Q: A helical arginine stands among acidic side chains on the target, an archaeal DUF1805 domain-containing protein. How does an antibody Fv fare against that surface as its residues change?

The target sequence: MLIEQIPLENGCALGLRFEMQKYPLLVIRAEKGFLMCGYLNVSAAETLGDVAVKVKGVQSFGDMLKATVVEVTKFARELGVETGMTGREALEKMF

The starting Fv: VH: DVQLQESGPGLVKPSQSLSLTCTVTGYSHNPDYYINWIRQFPGNELEWMGYINSGGNTKYNPSLKSRISITRDTSKNQFFLQLNPVTTEDTATYYCAREKDTTELFEYWGQGTLVTVSA VL: DIKMTQSPSLMSASPGEKVTMTCSASSSVETVYWYQQKPRSSPKPWIYLTKKLASGVPARFSGSGSGTSYSLTISSMEAEDAATYYCQQDRYGPYTFGAGTKLEIK

In silico complex, binder last:
Amino acid sequence: MLIEQIPLENGCALGLRFEMQKYPLLVIRAEKGFLMCGYLNVSAAETLGDVAVKVKGVQSFGDMLKATVVEVTKFARELGVETGMTGREALEKMF
Amino acid sequence: DVQLQESGPGLVKPSQSLSLTCTVTGYSHNPDYYINWIRQFPGNELEWMGYINSGGNTKYNPSLKSRISITRDTSKNQFFLQLNPVTTEDTATYYCAREKDTTELFEYWGQGTLVTVSA
Amino acid sequence: DIKMTQSPSLMSASPGEKVTMTCSASSSVETVYWYQQKPRSSPKPWIYLTKKLASGVPARFSGSGSGTSYSLTISSMEAEDAATYYCQQDRYGPYTFGAGTKLEIK
């Protein structure tokens, strides 16, 4: 398991990497929400009222930051997060 | 600490293939990486050529189009640059550099290897 | 491609002088990186994310800027600061570098 501080322009996020069997579980948490990898379920985050966004096809924190956001929750959209942004751009709106 | 070293032929003829190896040694706590190839021309201009990441994904500078290939042998911690075909304009010092995945800073650079393309 | 333009291309400073060099992007970028290179050496990481100092970089160095306009400042020139400084962006298109500012000691 790896926990890493990830400096961004608008704040410092916290990255969590947990080794599953073949691919890592990855999460990067900002102040107001989080970026999830393909292992996690956006519908669950939506039901919980989370500010959350999802990227796919990622195996590192760097991949997460460079990847294109494919799903967003309602509360993430209220912060100006949209699909098509990079993970980094989405996280920057969550401070 | 991480060390990188470039190796390969210092002289290549025009129209042939340039092949270089980056050997990475040392310990990194984070297993994730982006290994970049960057070259420096005789006038000191730097050009990013492309990278390969820990997942095996590549990205290339469009100016190099289909001439460039970056591959790896994870069992030997080696990374390979191929540029084919070359012209005299490809004469440069070639560096490999390890990009920190979260900041995108080129933290570790090899010492560089000069490649001259000459008839 | 984003063109990074550094100015001046060559400058000199006496010990103790304040030094400022600039890096201008052809369109807005989020951030820039700076590298220091001395003769016969590879570039060294110097400043990242516009203003954060890389490991081992003296506190007299600082970076600033936003959008299309960025700068590197040395508050008090020292002889060891004589080098070429390159700015770089990696947010849009291929990663691109400026042509460098060569800083000499008087």
């Amino acid at each position: 398991m790896l926990i890493e501080q990830i400096p961004l322009e608008n704040g410092c996020a916290l990255g969590l990497r947990f080794e599953m069997q073949k691919y890592p579980l990855l999460v990067i948490r900002a102040e107001k929400g989080f970026l999830m990898c393909g292992y996690l379920n956006v519908s669950a985050a939506e039901t919980l009222g989370d500010v959350a966004v999802k990227v796919k096809g990622v195996q590192s924190f760097g991949d997460m930051l460079k990847a294109t956001v494919v799903e967003v929750t309602k509360f993430a959209r209220e912060l100006g997060v949209e699909t098509g942004m990079t993970g980094r751009e989405a996280l920057e709106k969550m401070f | 600490d991480v060390q990188l070293q470039e190796s390969g032929p210092g002289l290549v003829k025009p129209s042939q293939s340039l092949s270089l190896t980056c050997t990475v040694t040392g310990y990194s706590h984070n297993p994730d990486y982006y290994i970049n190839w960057i070259r420096q021309f005789p006038g000191n201009e730097l050009e990013w050529m492309g990278y390969i990441n820990s997942g095996g994904n590549t990205k290339y500078n469009p100016s190099l189009k289909s001439r460039i290939s970056i591959t790896r042998d994870t069992s030997k911690n080696q990374f390979f640059l191929q540029l084919n075909p070359v012209t005299t304009e490809d004469t440069a010092t070639y560096y490999c550099a390890r990009e920190k995945d979260t900041t995108e800073l080129f933290e570790y650079w090899g010492q560089g290897t000069l490649v001259t393309v000459s008839a | 491609d984003i063109k990074m333009t550094q100015s001046p291309s060559l400058m000199s400073a006496s010990p103790g002088e304040k030094v400022t060099m600039t890096c201008s992007a052809s369109s807005s970028v989020e951030t820039v990186y700076w590298y220091q290179q001395k003769p016969r050496s590879s570039p060294k990481p110097w400043i990242y994310l516009t203003k954060k100092l890389a490991s081992g970089v003296p506190a007299r160095f600082s970076g600033s800027g936003s959008g299309t306009s960025y700068s590197l400042t040395i508050s008090s020139m020292e002889a060891e600061d004589a080098a070429t400084y390159y700015c770089q962006q990696d947010r849009y298109g291929p990663y691109t570098f400026g042509a460098g500012t060569k800083l000499e000691i008087k």

A: The structures and the changes in binding described here all come from computation, not measurement. Numbering is sequential along each chain. Each variant is compared with the parent sequence, the best design so far.

Q: What does heavy E104T with light T31Y do?

A: It gives a predicted loss. In CDR-H3, heavy Glu104 forms salt bridges with target Lys66 and Arg88, which threonine cannot do. In CDR-L1, light Thr31 hydrogen-bonds to target Glu9. The variant has no reliable pose, so the lost charge is only a suspect.

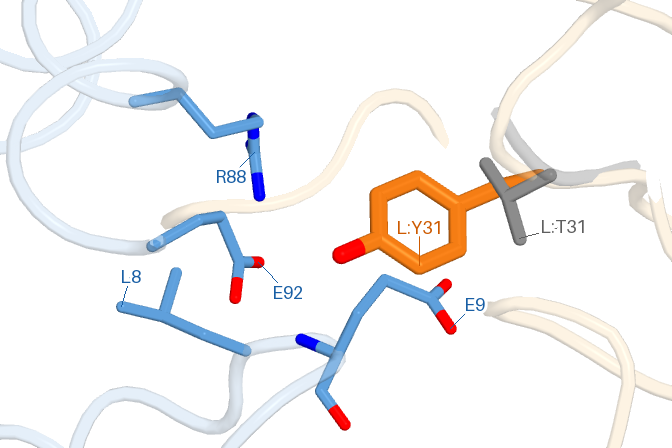
Light T31Y laid onto the parent's pose near target Glu9, Arg88 and Glu92, with the old side chain gray, the new one orange and target residues blue. In every panel, a dashed line is a polar contact in that particular model; some don't hold up in repeat predictions, and the text doesn't count them.

Q: And heavy Y51L/G55D, in CDR-H2?

A: The pair comes out behind in the prediction. Heavy Tyr51 only grazes target Lys66, as heavy Gly55 does target Gln59. Such faint contacts do not explain the result, and the variant's placement is uncertain.

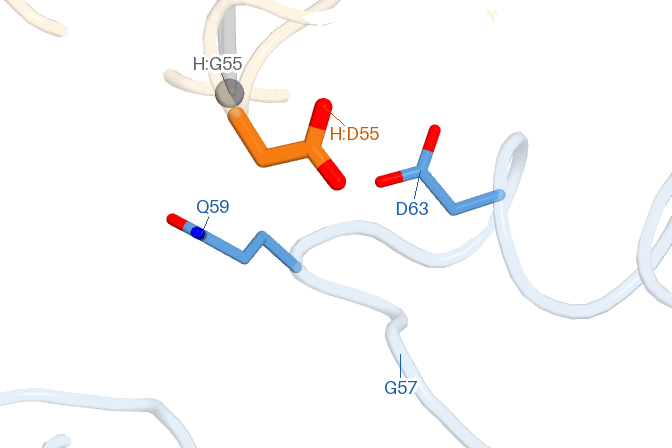
Heavy G55D near target Gln59 and Asp63.

Q: What about heavy G55V with light E30Y?

A: This is a predicted loss, with no dependable pose. Tyrosine removes the like-charge pairing of light Glu30 with target Glu89, but adds bulk. Both variants replacing heavy Gly55 fall behind, so glycine's small size or flexibility may matter, though neither isolates it.

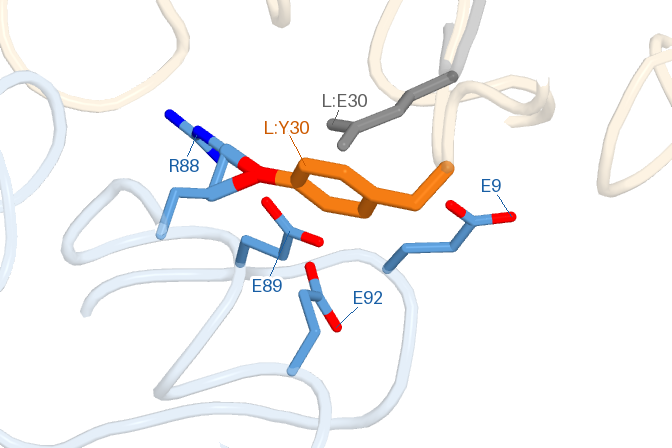
Light E30Y near target Arg88, Glu89 and Glu92.

Q: How does heavy D101W with light E30S fare?

A: It comes out ahead in the prediction and becomes the parent sequence. Heavy Asp101, in CDR-H3, hydrogen-bonds to the backbone of target Gly62 but sits near the like charge of target Glu4. Tryptophan instead spreads across target Glu4, Ile6, Phe61, Gly62 and Leu65, a largely nonpolar patch between strand and helix. Light Ser30 removes an acid beside target Glu89.

Better packing and less repulsion plausibly outweigh the salt bridges that disappear, heavy Asp32 to target Arg17 and heavy Lys100 to target Glu4. The credit cannot be divided between the substitutions.

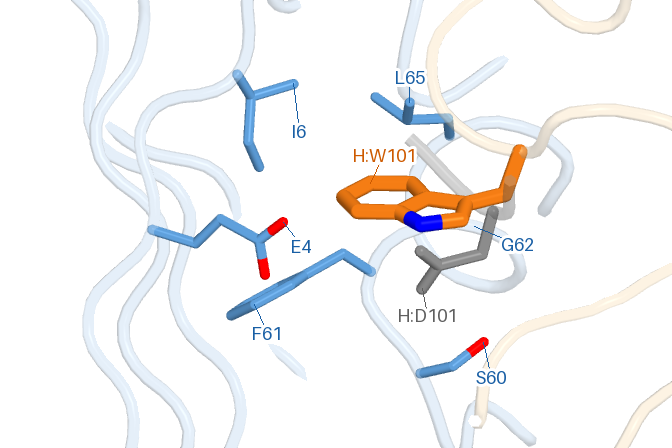
Heavy D101W with target Glu4, Ile6, Phe61, Gly62 and Leu65.

Q: What happens with heavy T103I and light L49I?

A: The result is a predicted loss. Heavy residue 103 brushes target Arg88 either way, while light Ile49, in CDR-L2, rests against target Glu9 more fully than leucine does. The contacts offer no clear reason for the decline.

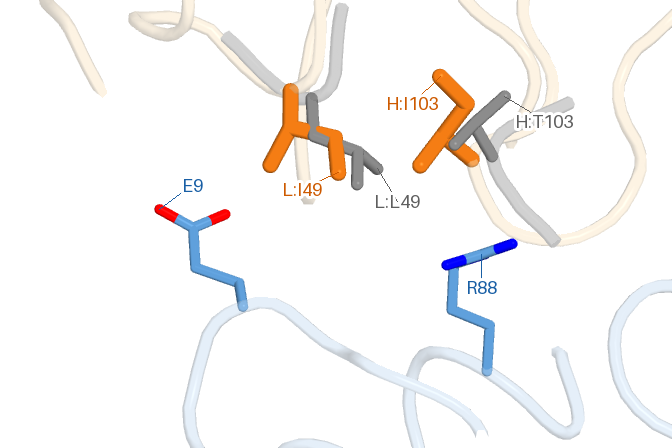
Light L49I and heavy T103I with target Glu9 and Arg88.

Q: And heavy N57Y with light L49K?

A: That variant comes out far behind in the prediction, with no trustworthy pose. In the parent, heavy Asn57 of CDR-H2 lightly touches target Gln59 and Asp63, and light Leu49 skims target Glu9. Lysine might complement that glutamate, but target Arg88 is also nearby, and the cause remains unclear.

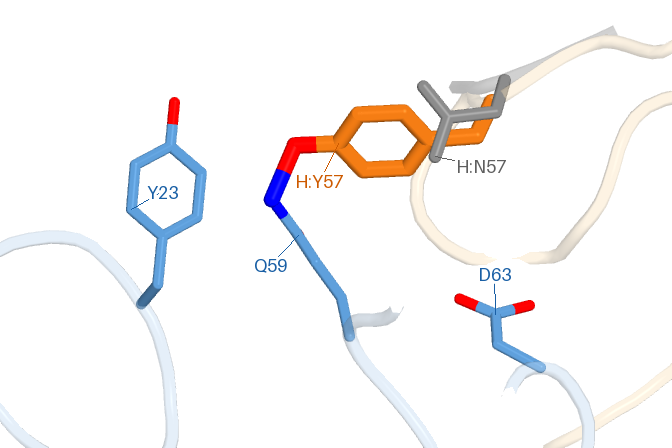
Heavy N57Y near target Tyr23, Gln59 and Asp63.

Q: What of heavy T103V with light Y92F?

A: A large predicted loss follows. Each substitution removes a hydroxyl, from heavy Thr103 beside target Arg88 and from light Tyr92, in CDR-L3, beside target Glu89. Polar groups may suit these charged surroundings, but the original contacts are slight and the new pose is unresolved.

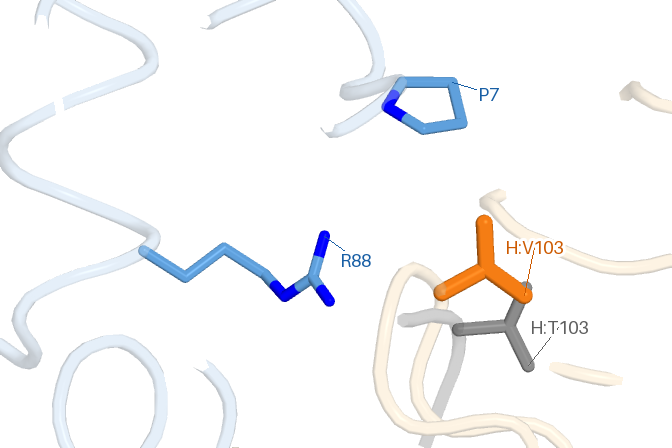
Heavy T103V near target Pro7 and Arg88.

Q: How about heavy Y34N/T102W?

A: The prediction puts it far behind. Heavy Tyr34, in CDR-H1, lies against target Gly62 and Lys66 and hydrogen-bonds to target Asp63 and the helix backbone. Asparagine lacks that reach and ring surface. Heavy Thr102 bonds to target Arg88 through its backbone, which a bulky tryptophan could displace. With no credible pose, either explanation is an inference.

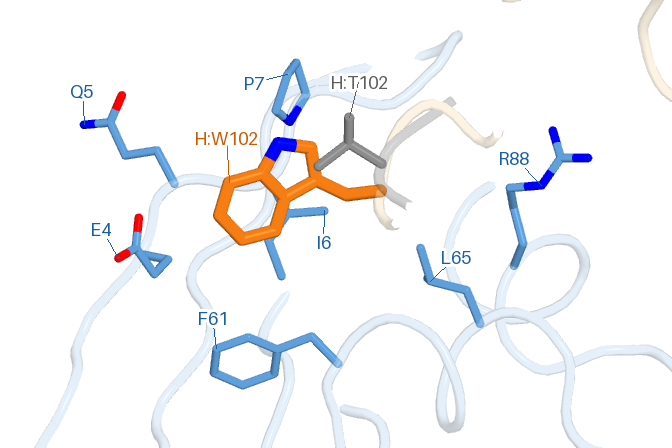
Heavy T102W near target Ile6, Phe61, Leu65 and Arg88.

Q: What does light T31Y/K52N do?

A: It brings a large predicted gain and becomes the parent sequence. Light Thr31 has no stable contact by this point, whereas tyrosine lies against target Arg88, and aromatic rings pair well with arginine. In CDR-L2, light Lys52 merely brushes target Leu8, while asparagine hydrogen-bonds to target Glu9. Light Leu49 also settles against target Glu9 and Arg88.

Light T31Y appears in the earlier loss with heavy E104T too, so any benefit seems to depend on the residues that accompany it.

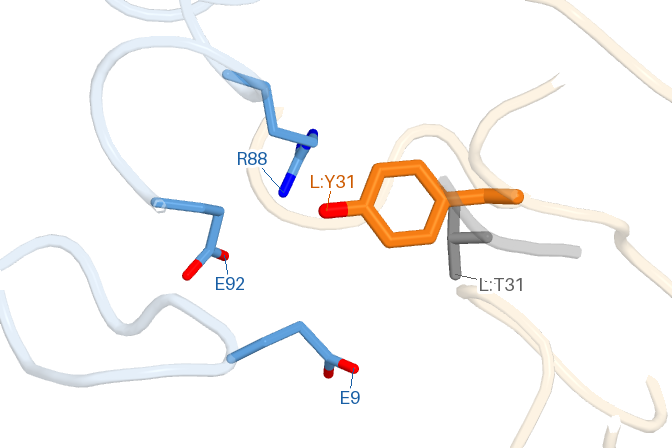
Light T31Y with target Glu9, Arg88 and Glu92.

Q: And light Y31F/N52G from there?

A: The predicted loss is large. Light Phe31 still lies against target Arg88 and also meets target Glu92. Glycine, however, gives up the hydrogen bond to target Glu9, and light Leu49 loses its packing there. The loosened hold on that loop is a plausible cause, though the missing tyrosine hydroxyl could contribute.

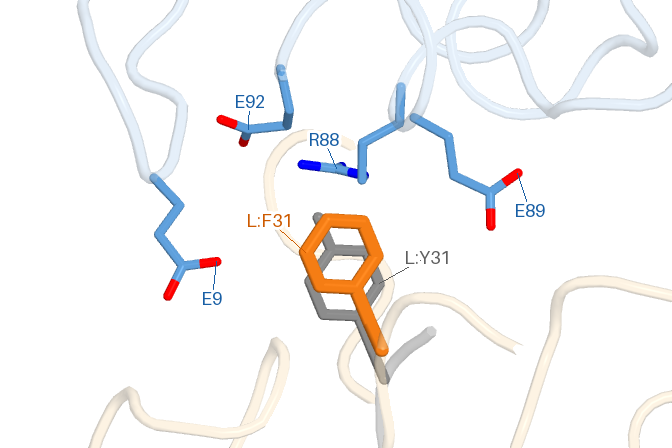
Light Y31F with target Arg88, Glu89 and Glu92.

Q: What about light G93Y alone?

A: It comes out ahead in the prediction and is carried forward. Light Gly93, in CDR-L3, has no lasting contact, and tyrosine only just reaches target Lys66. Nearby, though, light Arg91 gains a hydrogen bond to the backbone of target Gly84 and packs against target Thr86. The benefit may be indirect, through the shape of the antibody loop.

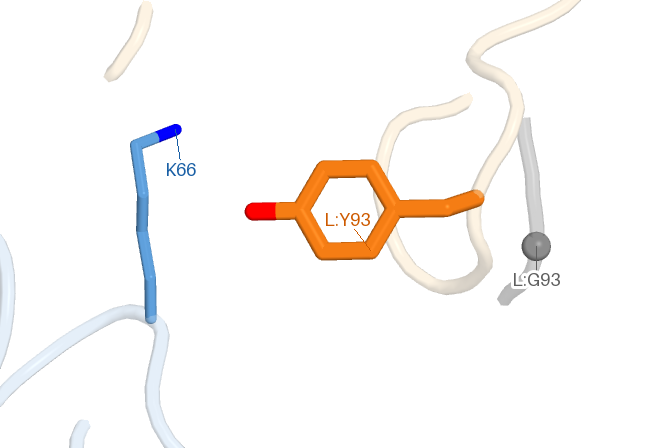
Light G93Y with target Lys66.

Q: And heavy N57S?

A: The prediction is essentially unchanged, so the parent stays. Serine keeps asparagine's faint contact with target Gln59 and drops the one with target Asp63. This peripheral position appears to accept either small polar residue.

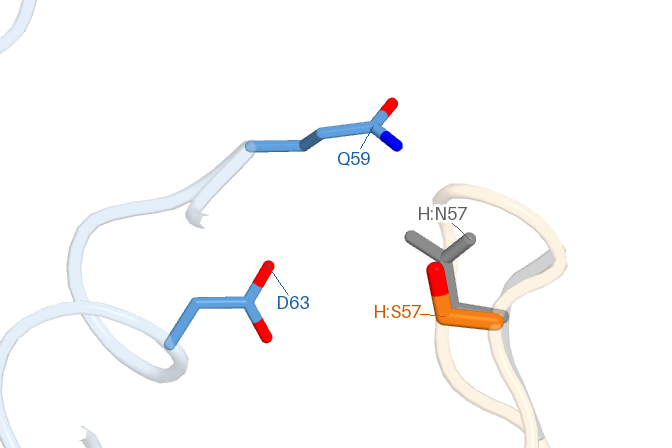
Heavy N57S near target Gln59 and Asp63.

Q: How does heavy D32L with light Y95F turn out?

A: It gives a large predicted loss. Heavy residue 32, in CDR-H1, grazes target Ser60 and Phe61 before and after. Light Tyr95, in CDR-L3, hydrogen-bonds to target Lys66, which phenylalanine cannot do without a hydroxyl. That is the clearest change, although the leucine may share responsibility.

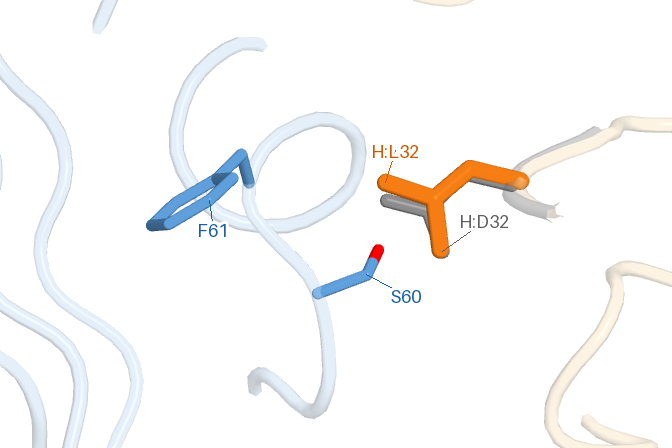
Heavy D32L near target Ser60 and Phe61.

Q: What about heavy T103V with light L49A?

A: This comes out far behind in the prediction. Heavy Val103 skims target Arg88 as threonine does, but light Ala49 is too short to reproduce leucine's packing on target Glu9 and Arg88. Light Tyr31 loses target Arg88, light Arg91 loses target Thr86, and heavy Tyr34 trades its bond to target Gly62 for one to Ser60. Leucine may brace the interface, but every variant replacing heavy Thr103 also falls behind.

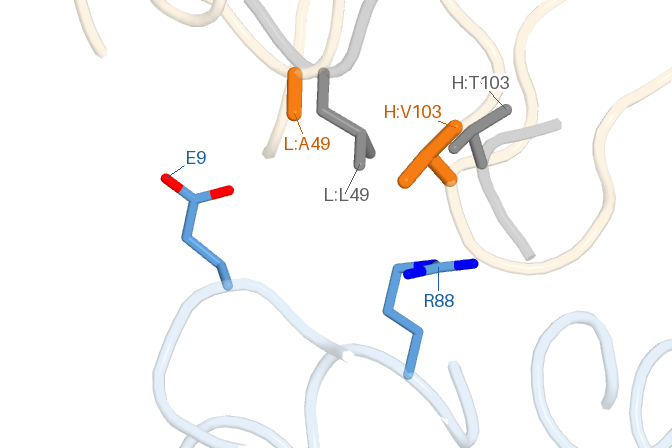
Light L49A and heavy T103V with target Glu9 and Arg88.

Q: And heavy N30D/E104D?

A: The outcome is a predicted loss. Heavy Asp104 keeps the salt bridge to target Arg88 and adds one to Lys66. Heavy Asp30, in CDR-H1, loses asparagine's slight contact with target Glu4, perhaps through repulsion. The contacts do not settle why the pair falls short.

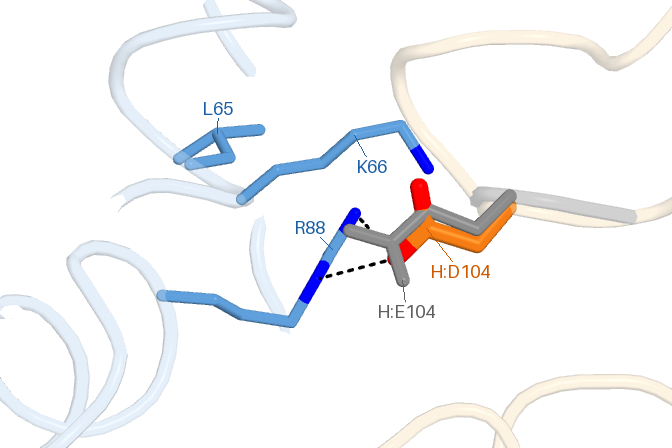
Heavy E104D with target Leu65, Lys66 and Arg88.

Q: Which design is best overall?

A: It carries heavy D101W and light E30S/T31Y/K52N/G93Y. It comes out far ahead of the start in the prediction, with a confidently modelled interface.

Its sequence: VH: DVQLQESGPGLVKPSQSLSLTCTVTGYSHNPDYYINWIRQFPGNELEWMGYINSGGNTKYNPSLKSRISITRDTSKNQFFLQLNPVTTEDTATYYCAREKWTTELFEYWGQGTLVTVSA VL: DIKMTQSPSLMSASPGEKVTMTCSASSSVSYVYWYQQKPRSSPKPWIYLTKNLASGVPARFSGSGSGTSYSLTISSMEAEDAATYYCQQDRYYPYTFGAGTKLEIK

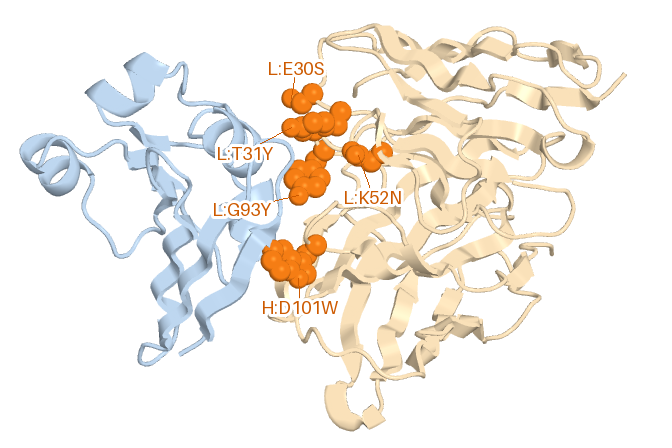
The whole final complex, with the target pale blue, the binder pale orange and side chains that differ from the start as orange spheres.

Q: What does this target want from a binder?

A: The predictions favor a large aromatic at heavy 101, covering target Ile6, Phe61 and Leu65. They favor holding target Arg88 with heavy Glu104, the backbone of heavy Thr102, and the packing of light Tyr31 and Leu49. Target Lys66 takes an acid, heavy Glu99, and the hydroxyl of light Tyr95, while heavy Tyr34 and Asn53 hydrogen-bond to target Asp63.

Neutral polar residues, light Asn52 and Ser30, suit target Glu9 and Glu89. Light Arg91 also pairs with Glu89, and tyrosine at light 93 seems to help position it.

The predictions discourage acids facing target Glu4 or Glu89, shrinking heavy Tyr34 or light Leu49, removing the light Tyr95 hydroxyl, and replacing heavy Gly55 or Thr103. Because these lessons come from paired substitutions, each remains tentative.